# Mutating a minibinder against an AbiEii/AbiGii family toxin

The target is a nucleotidyl transferase of the AbiEii/AbiGii toxin family, from Alphaproteobacteria.

Target sequence: MFNTDELLSALDELGEAAVAAGERLDVAVYGGAALMLASNFRFSTEDVDIAEIGIPQPEWLDNAVLRIARSRNWSEDWLNDAVTFHLSSLATKRDHEIFGSFPRASIGDVGLTVSIPTADYMLALKLKAMRVNDPAKGATEIKDIRALLQVTGISTVDRAIHCLAKFFPKSAAASEKQRFLLRNLFPELAGGNESQKSNRNAPRYPLRSGSRRAPGRDDFGR

Starting minibinder: MTREEFEEVERALKRQARRFQKALRRFDFDRSPEAIREFQEAAAKYLEYAEPYLKAEEEYERSQ

This is the structural model for those sequences.
Amino acid sequence: MFNTDELLSALDELGEAAVAAGERLDVAVYGGAALMLASNFRFSTEDVDIAEIGIPQPEWLDNAVLRIARSRNWSEDWLNDAVTFHLSSLATKRDHEIFGSFPRASIGDVGLTVSIPTADYMLALKLKAMRVNDPAKGATEIKDIRALLQVTGISTVDRAIHCLAKFFPKSAAASEKQRFLLRNLFPELAGGNESQKSNRNAPRYPLRSGSRRAPGRDDFGR
Amino acid sequence: MTREEFEEVERALKRQARRFQKALRRFDFDRSPEAIREFQEAAAKYLEYAEPYLKAEEEYERSQ
């Protein structure tokens, strides 16, 4: 498990390695790491799910990933692209926002640019996977989905499935299981007002319309 | 909170998660009113244990 500061420090080291190699890498980050960067409701993860790394993966990147893993006692697979098999072929650049470039302290050269999915696309990815019954991660998945439903303003099961259909139409067409899970795990979707919680504690995914950029800061409780 | 207190909350959630998994697997093949009731009861119980677990996890990790 690592926190947002540790993640940002690792991304700085990756960016430095790219600069040293004379390369630039543009990636999209998904999963728990994306939520840590983009939201105020996720604070730790075990890995970084990325996409858009070319094939073959550059040797400088492999070396940097291993160096970071060893120096921090992280899994050697802490940066991985397994999420690629689960992404929507219908998603475009408009379904992502630039989070920032690394190293963060550089005045001149950056080697790594990170993008994150919008809240809608992140929710669709979670609804597609729907790993809510996993003994290790299921409670966190439920919390993430609940927060994303609030952030996107989705208040009914039908609208949640519509969000899924935007990115995964085949899954939405065969959505009986997702609908059943949504009805039984997210009762707020039946009435719309169950979570009249303090707005100080409201989940946030701060993307702005027209200038929908990831925050370049770590102000979500870290 | 102590490590032992957190582990007890975690074990309690894991028991409910296994019950929920079983009910969900049954639902894949059995849509009878009995199977639906079993699922709904398991889901309600899982939610009951998930909220305290998430609070306990956050508190425990912060204290490490």
């Amino acid at each position: 498990m690592f926190n947002t500061d540790e993640l940002l420090s690792a991304l700085d080291e990756l960016g430095e390695a790219a600069v040293a190699a004379g390369e630039r890498l543009d990636v999209a980050v998904y999963g728990g790491a994306a939520l840590m960067l983009a939201s105020n409701f996720r604070f730790s993860t075990e890995d970084v799910d990325i996409a858009e790394i070319g094939i073959p993966q550059p040797e400088w990147l492999d070396n940097a990933v291993l160096r970071i893993a060893r120096s921090r006692n992280w899994s050697e697979d802490w940066l991985n692209d397994a999420v690629t098999f689960h992404l929507s072929s219908l998603a475009t650049k408009r379904d992502h926002e630039i989070f920032g470039s690394f190293p963060r302290a550089s005045i001149g050269d950056v080697g790594l640019t990170v993008s994150i999915p919008t809240a809608d696309y992140m929710l669709a990815l979670k609804l597609k996977a729907m790993r809510v019954n996993d003994p290790a991660k299921g409670a966190t998945e439920i919390k993430d989905i609940r927060a994303l439903l609030q952030v996107t303003g989705i208040s009914t099961v039908d609208r949640a499935i519509h969000c899924l259909a935007k990115f995964f139409p085949k899954s939405a067409a065969a959505s009986e299981k997702q609908r059943f899970l949504l009805r039984n795990l997210f009762p707020e979707l039946a009435g719309g007002n169950e979570s009249q919680k303090s707005n100080r504690n409201a989940p946030r995914y701060p993307l702005r319309s027209g200038s929908r950029r990831a925050p370049g800061r770590d102000d979500f409780g870290r | 909170m102590t490590r032992e207190e957190f582990e007890e909350v975690e074990r309690a959630l894991k028991r409910q998660a296994r019950r929920f998994q079983k009910a969900l697997r049954r639902f894949d093949f059995d849509r009878s009113p009995e199977a639906i009731r079993e699922f709904q009861e398991a889901a309600a119980k899982y939610l009951e244990y998930a909220e305290p677990y998430l609070k306990a996890e956050e508190e425990y990790e912060r204290s490490q």

All structures and binding outcomes here are predictions from computed models, not measurements.

## Step 1: D28Y and L54I

Mutating the starting binder with D28Y and L54I reduced predicted binding. On helix 1, D28 had formed a salt bridge with target K177, which the uncharged tyrosine only grazed. On helix 2, I54 kept leucine's contacts with target A139 and K143. Elsewhere, new salt bridges appeared, but binder Y46 lost its hydrogen bond to the backbone of target A139. Either mutation could have been responsible, and the starting design remained the template, the best design so far.

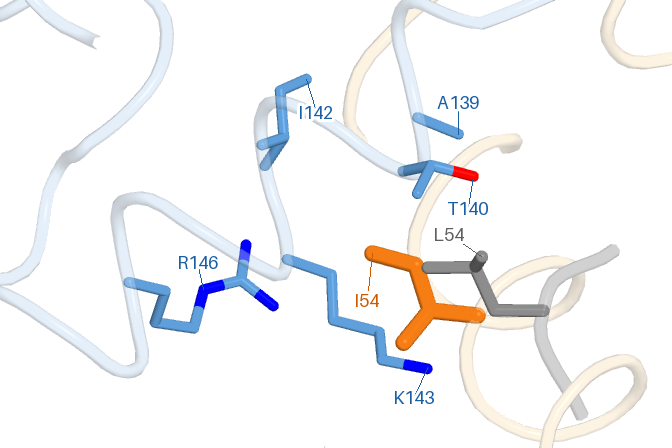
L54I beside target A139, I142 and K143, with the old side chain gray, the new one orange and target residues blue. Throughout, dashed lines are the polar contacts of just the one model drawn; the text goes by what most predictions agree on, which may be fewer bonds.

## Step 2: I36F and Q40F

I36F and Q40F, both on helix 2, sharply reduced predicted binding. I36 had rested against target F180, while Q40 had only brushed target N184. The variant could not be placed reliably on the target. Two added aromatic rings may have crowded this patch, and neither was kept.

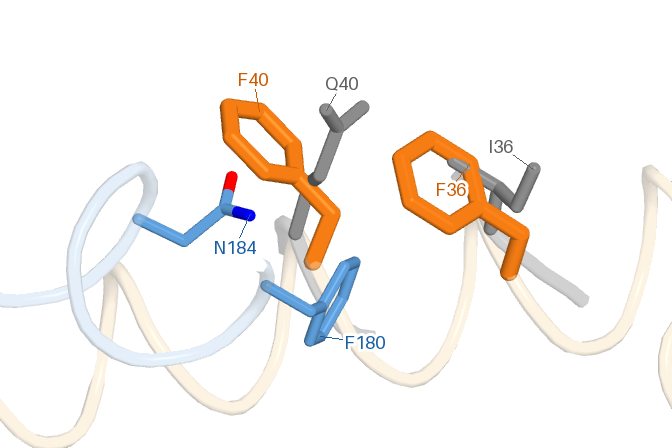
I36F and Q40F near target F180 and N184.

## Step 3: E57R and E61L

With E57R and E61L, predicted binding was essentially unchanged. Near the end of helix 2, R57 turned a faint contact with target T140 into a hydrogen bond, while L61, like the glutamate before it, hardly reached target M1 and S44. The extra bond brought no evident net benefit, so the template stood.

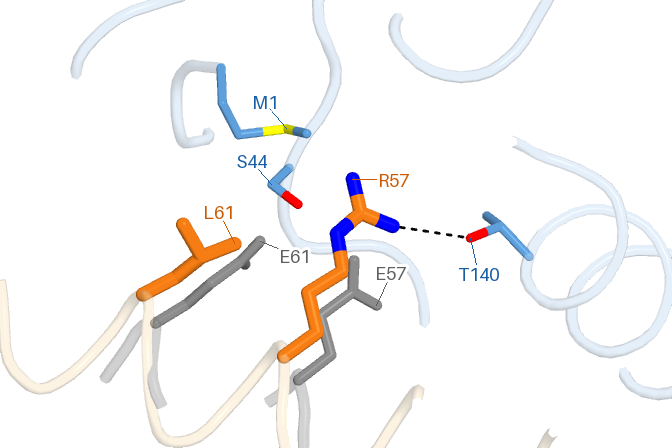
E57R and E61L with target M1, S44 and T140.

## Step 4: E61L

E61L alone also left predicted binding about the same. The leucine merely skimmed target S44, suggesting that a hydrophobic side chain of this length found little to bury itself against. It was not carried forward.

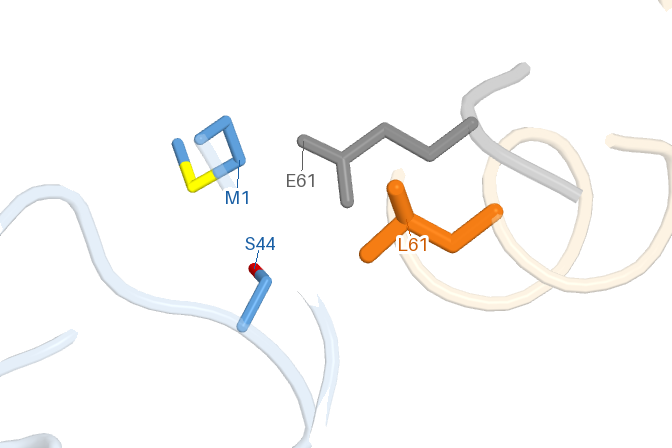
E61L near target M1 and S44.

## Step 5: L24R and L47Y

Predicted binding fell steeply with L24R and L47Y. L24 on helix 1 had nestled against target N133, K177 and L181, and L47 on helix 2 against target I142 and L185. No dependable bound arrangement emerged. A positive charge beside the target's lysine, or a bulkier ring against its aliphatic residues, could each have spoiled the fit.

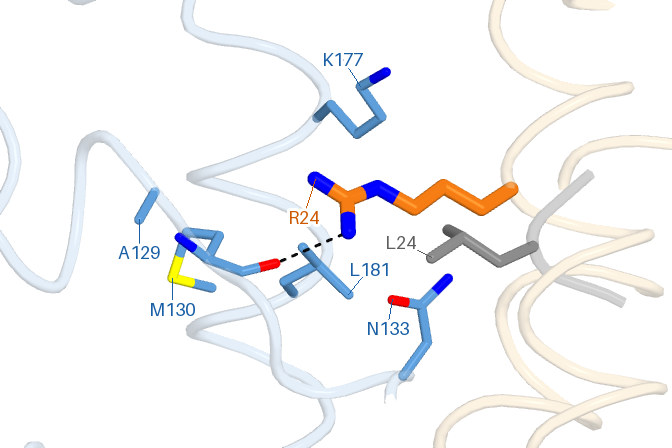
L24R among target N133, K177 and L181.

## Step 6: F27N and A43L

The pair F27N and A43L greatly reduced predicted binding. F27 on helix 1 had leaned on target F180, whereas the small, polar asparagine made no lasting contact. On helix 2, L43 pressed more fully against target N184 and L185 than alanine had, but binder F20, R31 and I36 all lost contacts. Both the missing ring and the added bulk were plausible causes.

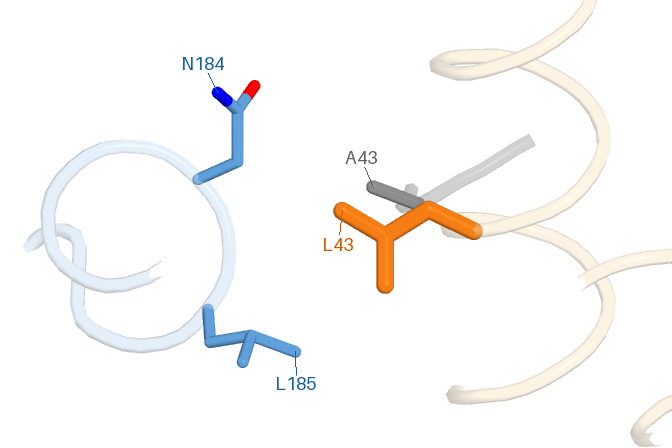
A43L beside target N184 and L185.

## Step 7: Q21I and F39Y

Combining Q21I with F39Y caused a large drop in predicted binding. Q21 on helix 1 had hydrogen-bonded to the backbone of target N133, which an isoleucine side chain cannot do. F39 on helix 2 had touched target F180, L181 and N184. Losing the hydrogen bond was a reasonable suspect, although the variant's placement was too uncertain to reveal new contacts.

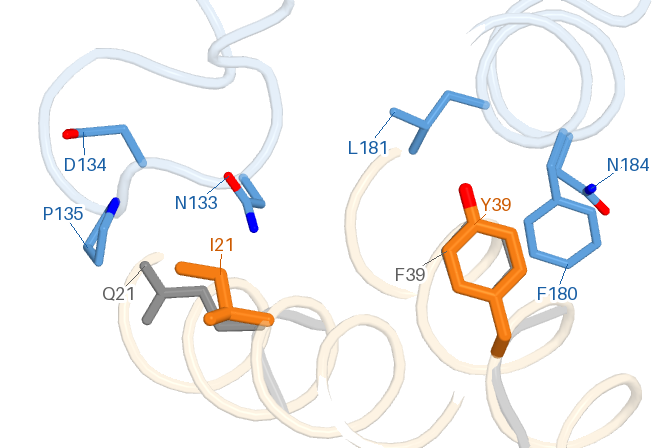
Q21I and F39Y, overlaid on the earlier design's pose, with target N133, P135, F180 and N184.

## Step 8: F39Y and E61R

F39Y together with E61R improved predicted binding over the starting design. Y39 stayed against target F180 and N184 but let go of target L181, which binder F20 picked up. R61 reached target F43, where glutamate had only brushed target M1 and S44, and binder Y46 gained packing against target V132. Arginine's long, cationic side chain suits an aromatic neighbor, though neither mutation was tested alone. Both entered the template.

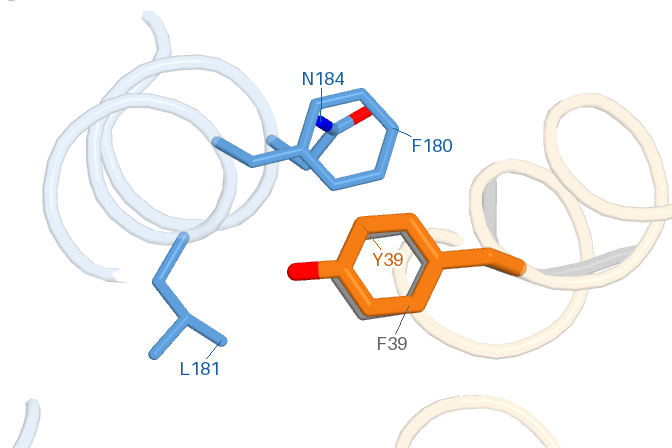
F39Y beside target F180, L181 and N184.

## Step 9: A43S

The single mutation A43S strongly reduced predicted binding. Alanine and serine both made only glancing contact with target N184 and L185, so the contacts did not explain the loss. A hydroxyl may have been poorly accommodated there, or serine may have weakened the helix. The template kept its alanine.

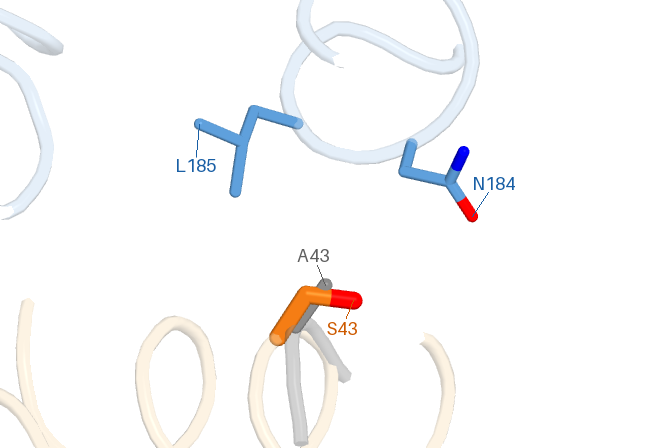
A43S next to target N184 and L185.

## Step 10: I36S and A43G

After I36S and A43G, predicted binding was far below the template's. S36 gave up isoleucine's packing against target F180, and G43 retained just a trace of contact with target L185. Both mutations removed nonpolar surface, and glycine also tends to destabilize helices. Every replacement of A43 had now accompanied a large loss, suggesting a preference for a small, nonpolar helix former.

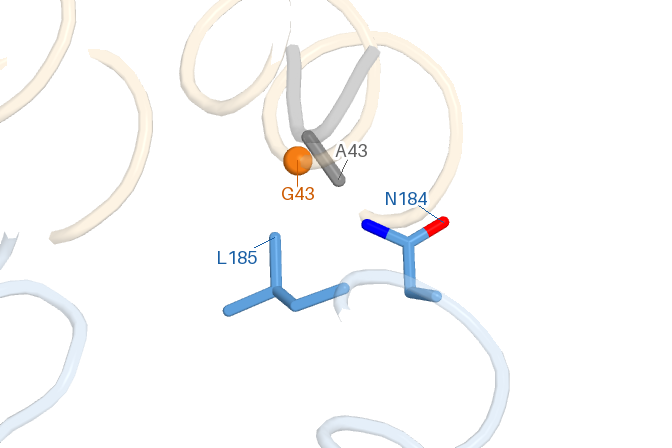
A43G with target N184 and L185.

## Step 11: F27N and Y39F

F27N with the reversion Y39F reduced predicted binding. N27 scarcely met target F180, against which the phenylalanine had packed. F39 regained target L181 as binder F20 lost it. This second decline with F27N suggested that the ring at position 27 mattered, without isolating its effect.

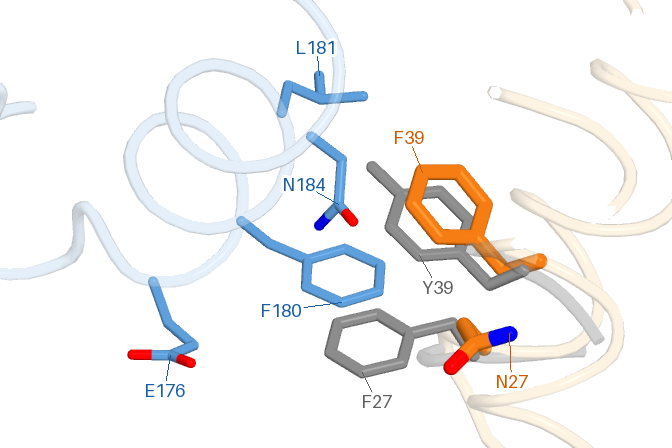
F27N and Y39F around target E176, F180, L181 and N184.

## Step 12: P52I

Predicted binding improved with P52I. Neither residue made a stable contact with the target, but proline lacks the backbone NH that a helix uses for hydrogen bonding, so replacing it may have steadied helix 2. Binder A43 settled against target N184, while binder L24 and D28 lost their contacts with target K177, including the salt bridge. This variant became the template.

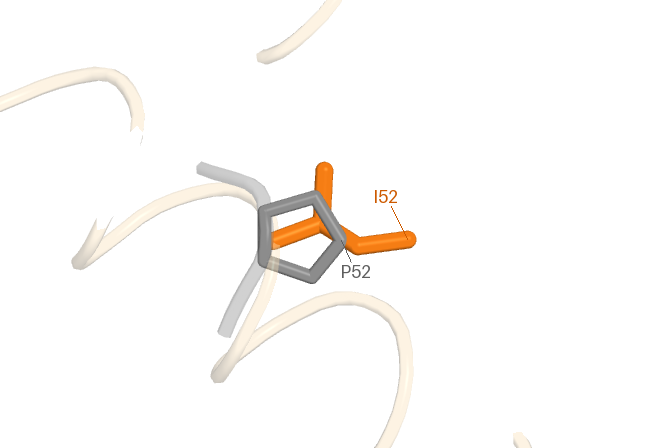
P52I, with no target residue near enough to be drawn.

## Step 13: Y39F and E51D

Y39F and E51D left predicted binding effectively unchanged. F39 added target L181 and N184 to tyrosine's contact with target F180, and the shorter D51 preserved the salt bridge to target R146. Both conservative swaps appeared tolerable, unless their effects canceled. Neither was adopted.

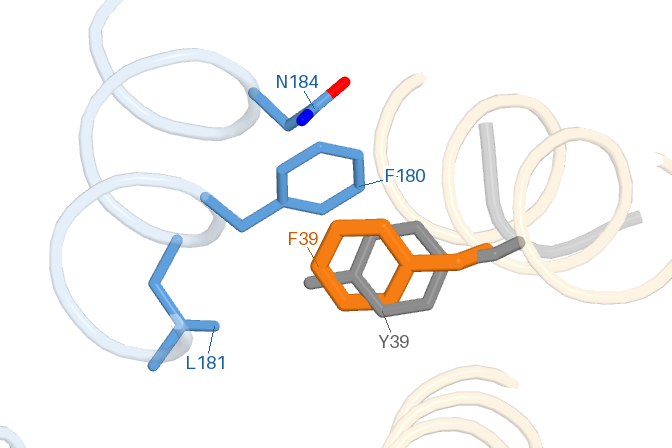
Y39F against target F180, L181 and N184.

## Step 14: K14M and Y46N

Introducing K14M and Y46N cut predicted binding substantially. Y46 on helix 2 had hydrogen-bonded to the backbone of target V132 and packed against target V132, N133, I142 and L185. The much shorter asparagine kept almost none of this. On helix 1, M14 also loosened lysine's contact with target P135, although the tyrosine looked like the larger loss.

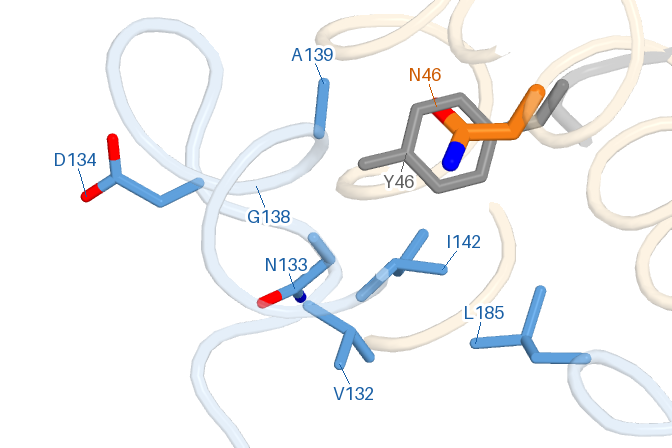
Y46N among target V132, N133, I142 and L185.

## Step 15: F27L and A50M

Predicted binding was much reduced by F27L and A50M. On helix 2, M50 packed against target A139 and I142, which alanine had hardly reached. However, L27 lost hold of target F180, and binder R31 lost its salt bridge to target E176. Hydrophobicity alone may not have been enough at position 27, though the methionine could also have contributed.

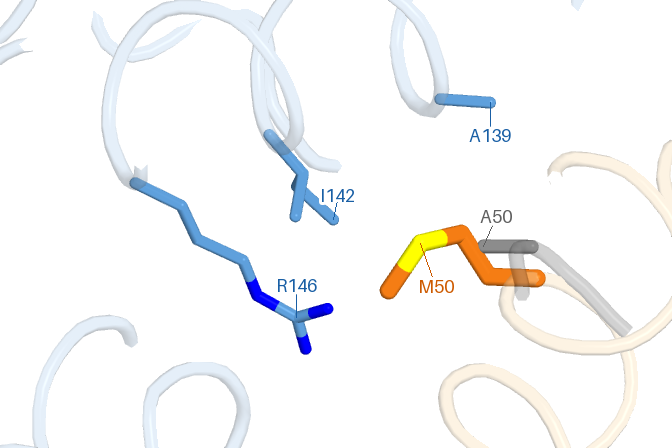
A50M near target A139, I142 and R146.

## Step 16: F29Y and R37A

F29Y on helix 1 and R37A on helix 2 improved predicted binding. Neither position consistently touched the target before or after, so the effect was presumably indirect. Binder R18 gained contact with target P135, binder F20 with target F180, and binder F27 with target K177. The binder's R31 salt bridge and A43 packing were lost. Both mutations joined the template.

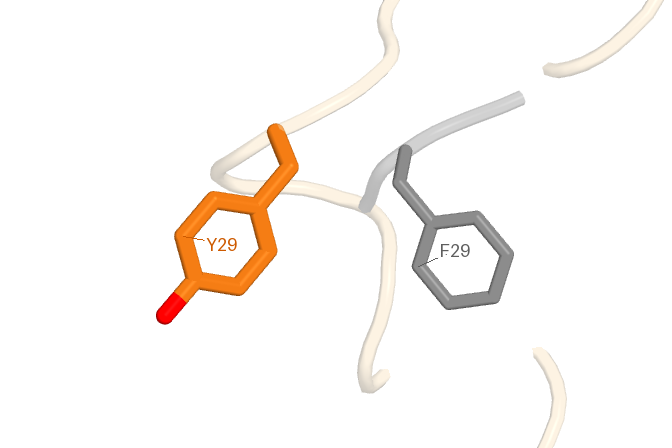
F29Y, with no target residue close enough to show.

## Step 17: L24M and Y46F

L24M and Y46F brought a large reduction in predicted binding. F46 retained much of tyrosine's packing but lacked the hydroxyl that had bonded to the backbone of target V132. M24 touched target N133 and L181 in place of leucine's contact with target F180. The missing hydrogen bond fitted both losses involving position 46, although each came with a second mutation.

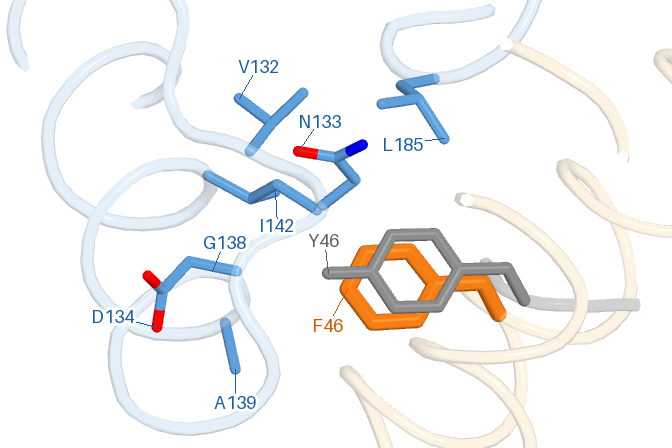
Y46F beside target V132, N133, G138 and I142.

## Step 18: A17K

On its own, A17K severely reduced predicted binding. A17 on helix 1 had sat against target P135, and the lysine variant yielded no trustworthy placement. A long, charged side chain probably did not fit where a methyl group had met this loop.

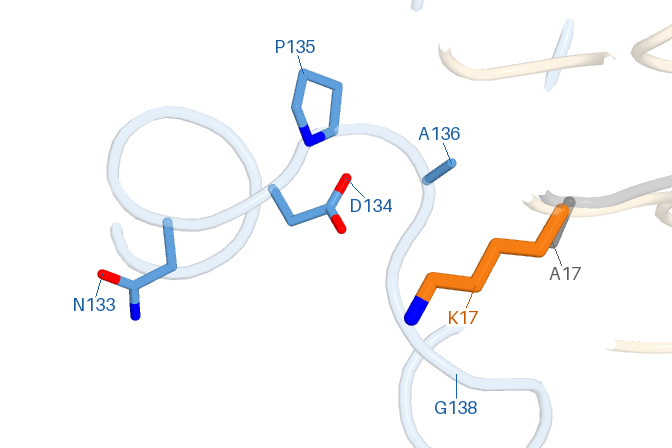
A17K facing target N133, D134, P135 and A136.

## The final design and what the target wants

The best design was the template from step 16, carrying F29Y, R37A, F39Y, P52I and E61R. Its predicted binding was greatly improved over the start, and its interface was modeled with confidence.

Final sequence: MTREEFEEVERALKRQARRFQKALRRFDYDRSPEAIAEYQEAAAKYLEYAEIYLKAEEEYRRSQ

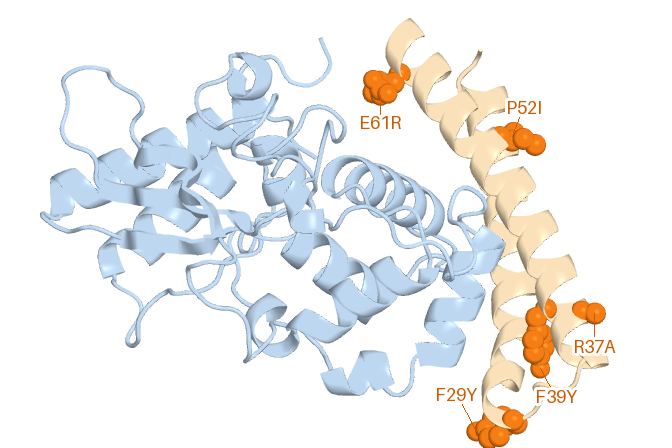
The final complex, with the target pale blue, the binder pale orange and side chains that differ from the start as orange spheres.

Along the target's V132 to P135 loop, the predictions favored a small binder residue, A17, and two side chains that hydrogen-bond to the target backbone, Q21 and Y46. Around target F180 and L181, they favored a hydrophobic cluster of binder F20, L24, F27 and an aromatic residue at 39, with alanine nearby at 43. Binder L47, Y53 and L54 extended the nonpolar surface, an acidic residue at 51 paired with target R146, and binder R61 lay against target F43.

The predictions argued against lysine at binder position 17 and serine at 43. With less certainty, since the mutations came in pairs, they also disfavored replacing Q21, L24, F27, I36 or Y46. Extra contacts at a mutated residue were no guarantee of progress. The models instead favored preserving the central contacts while adjusting positions outside the interface, most clearly by replacing a proline within a helix.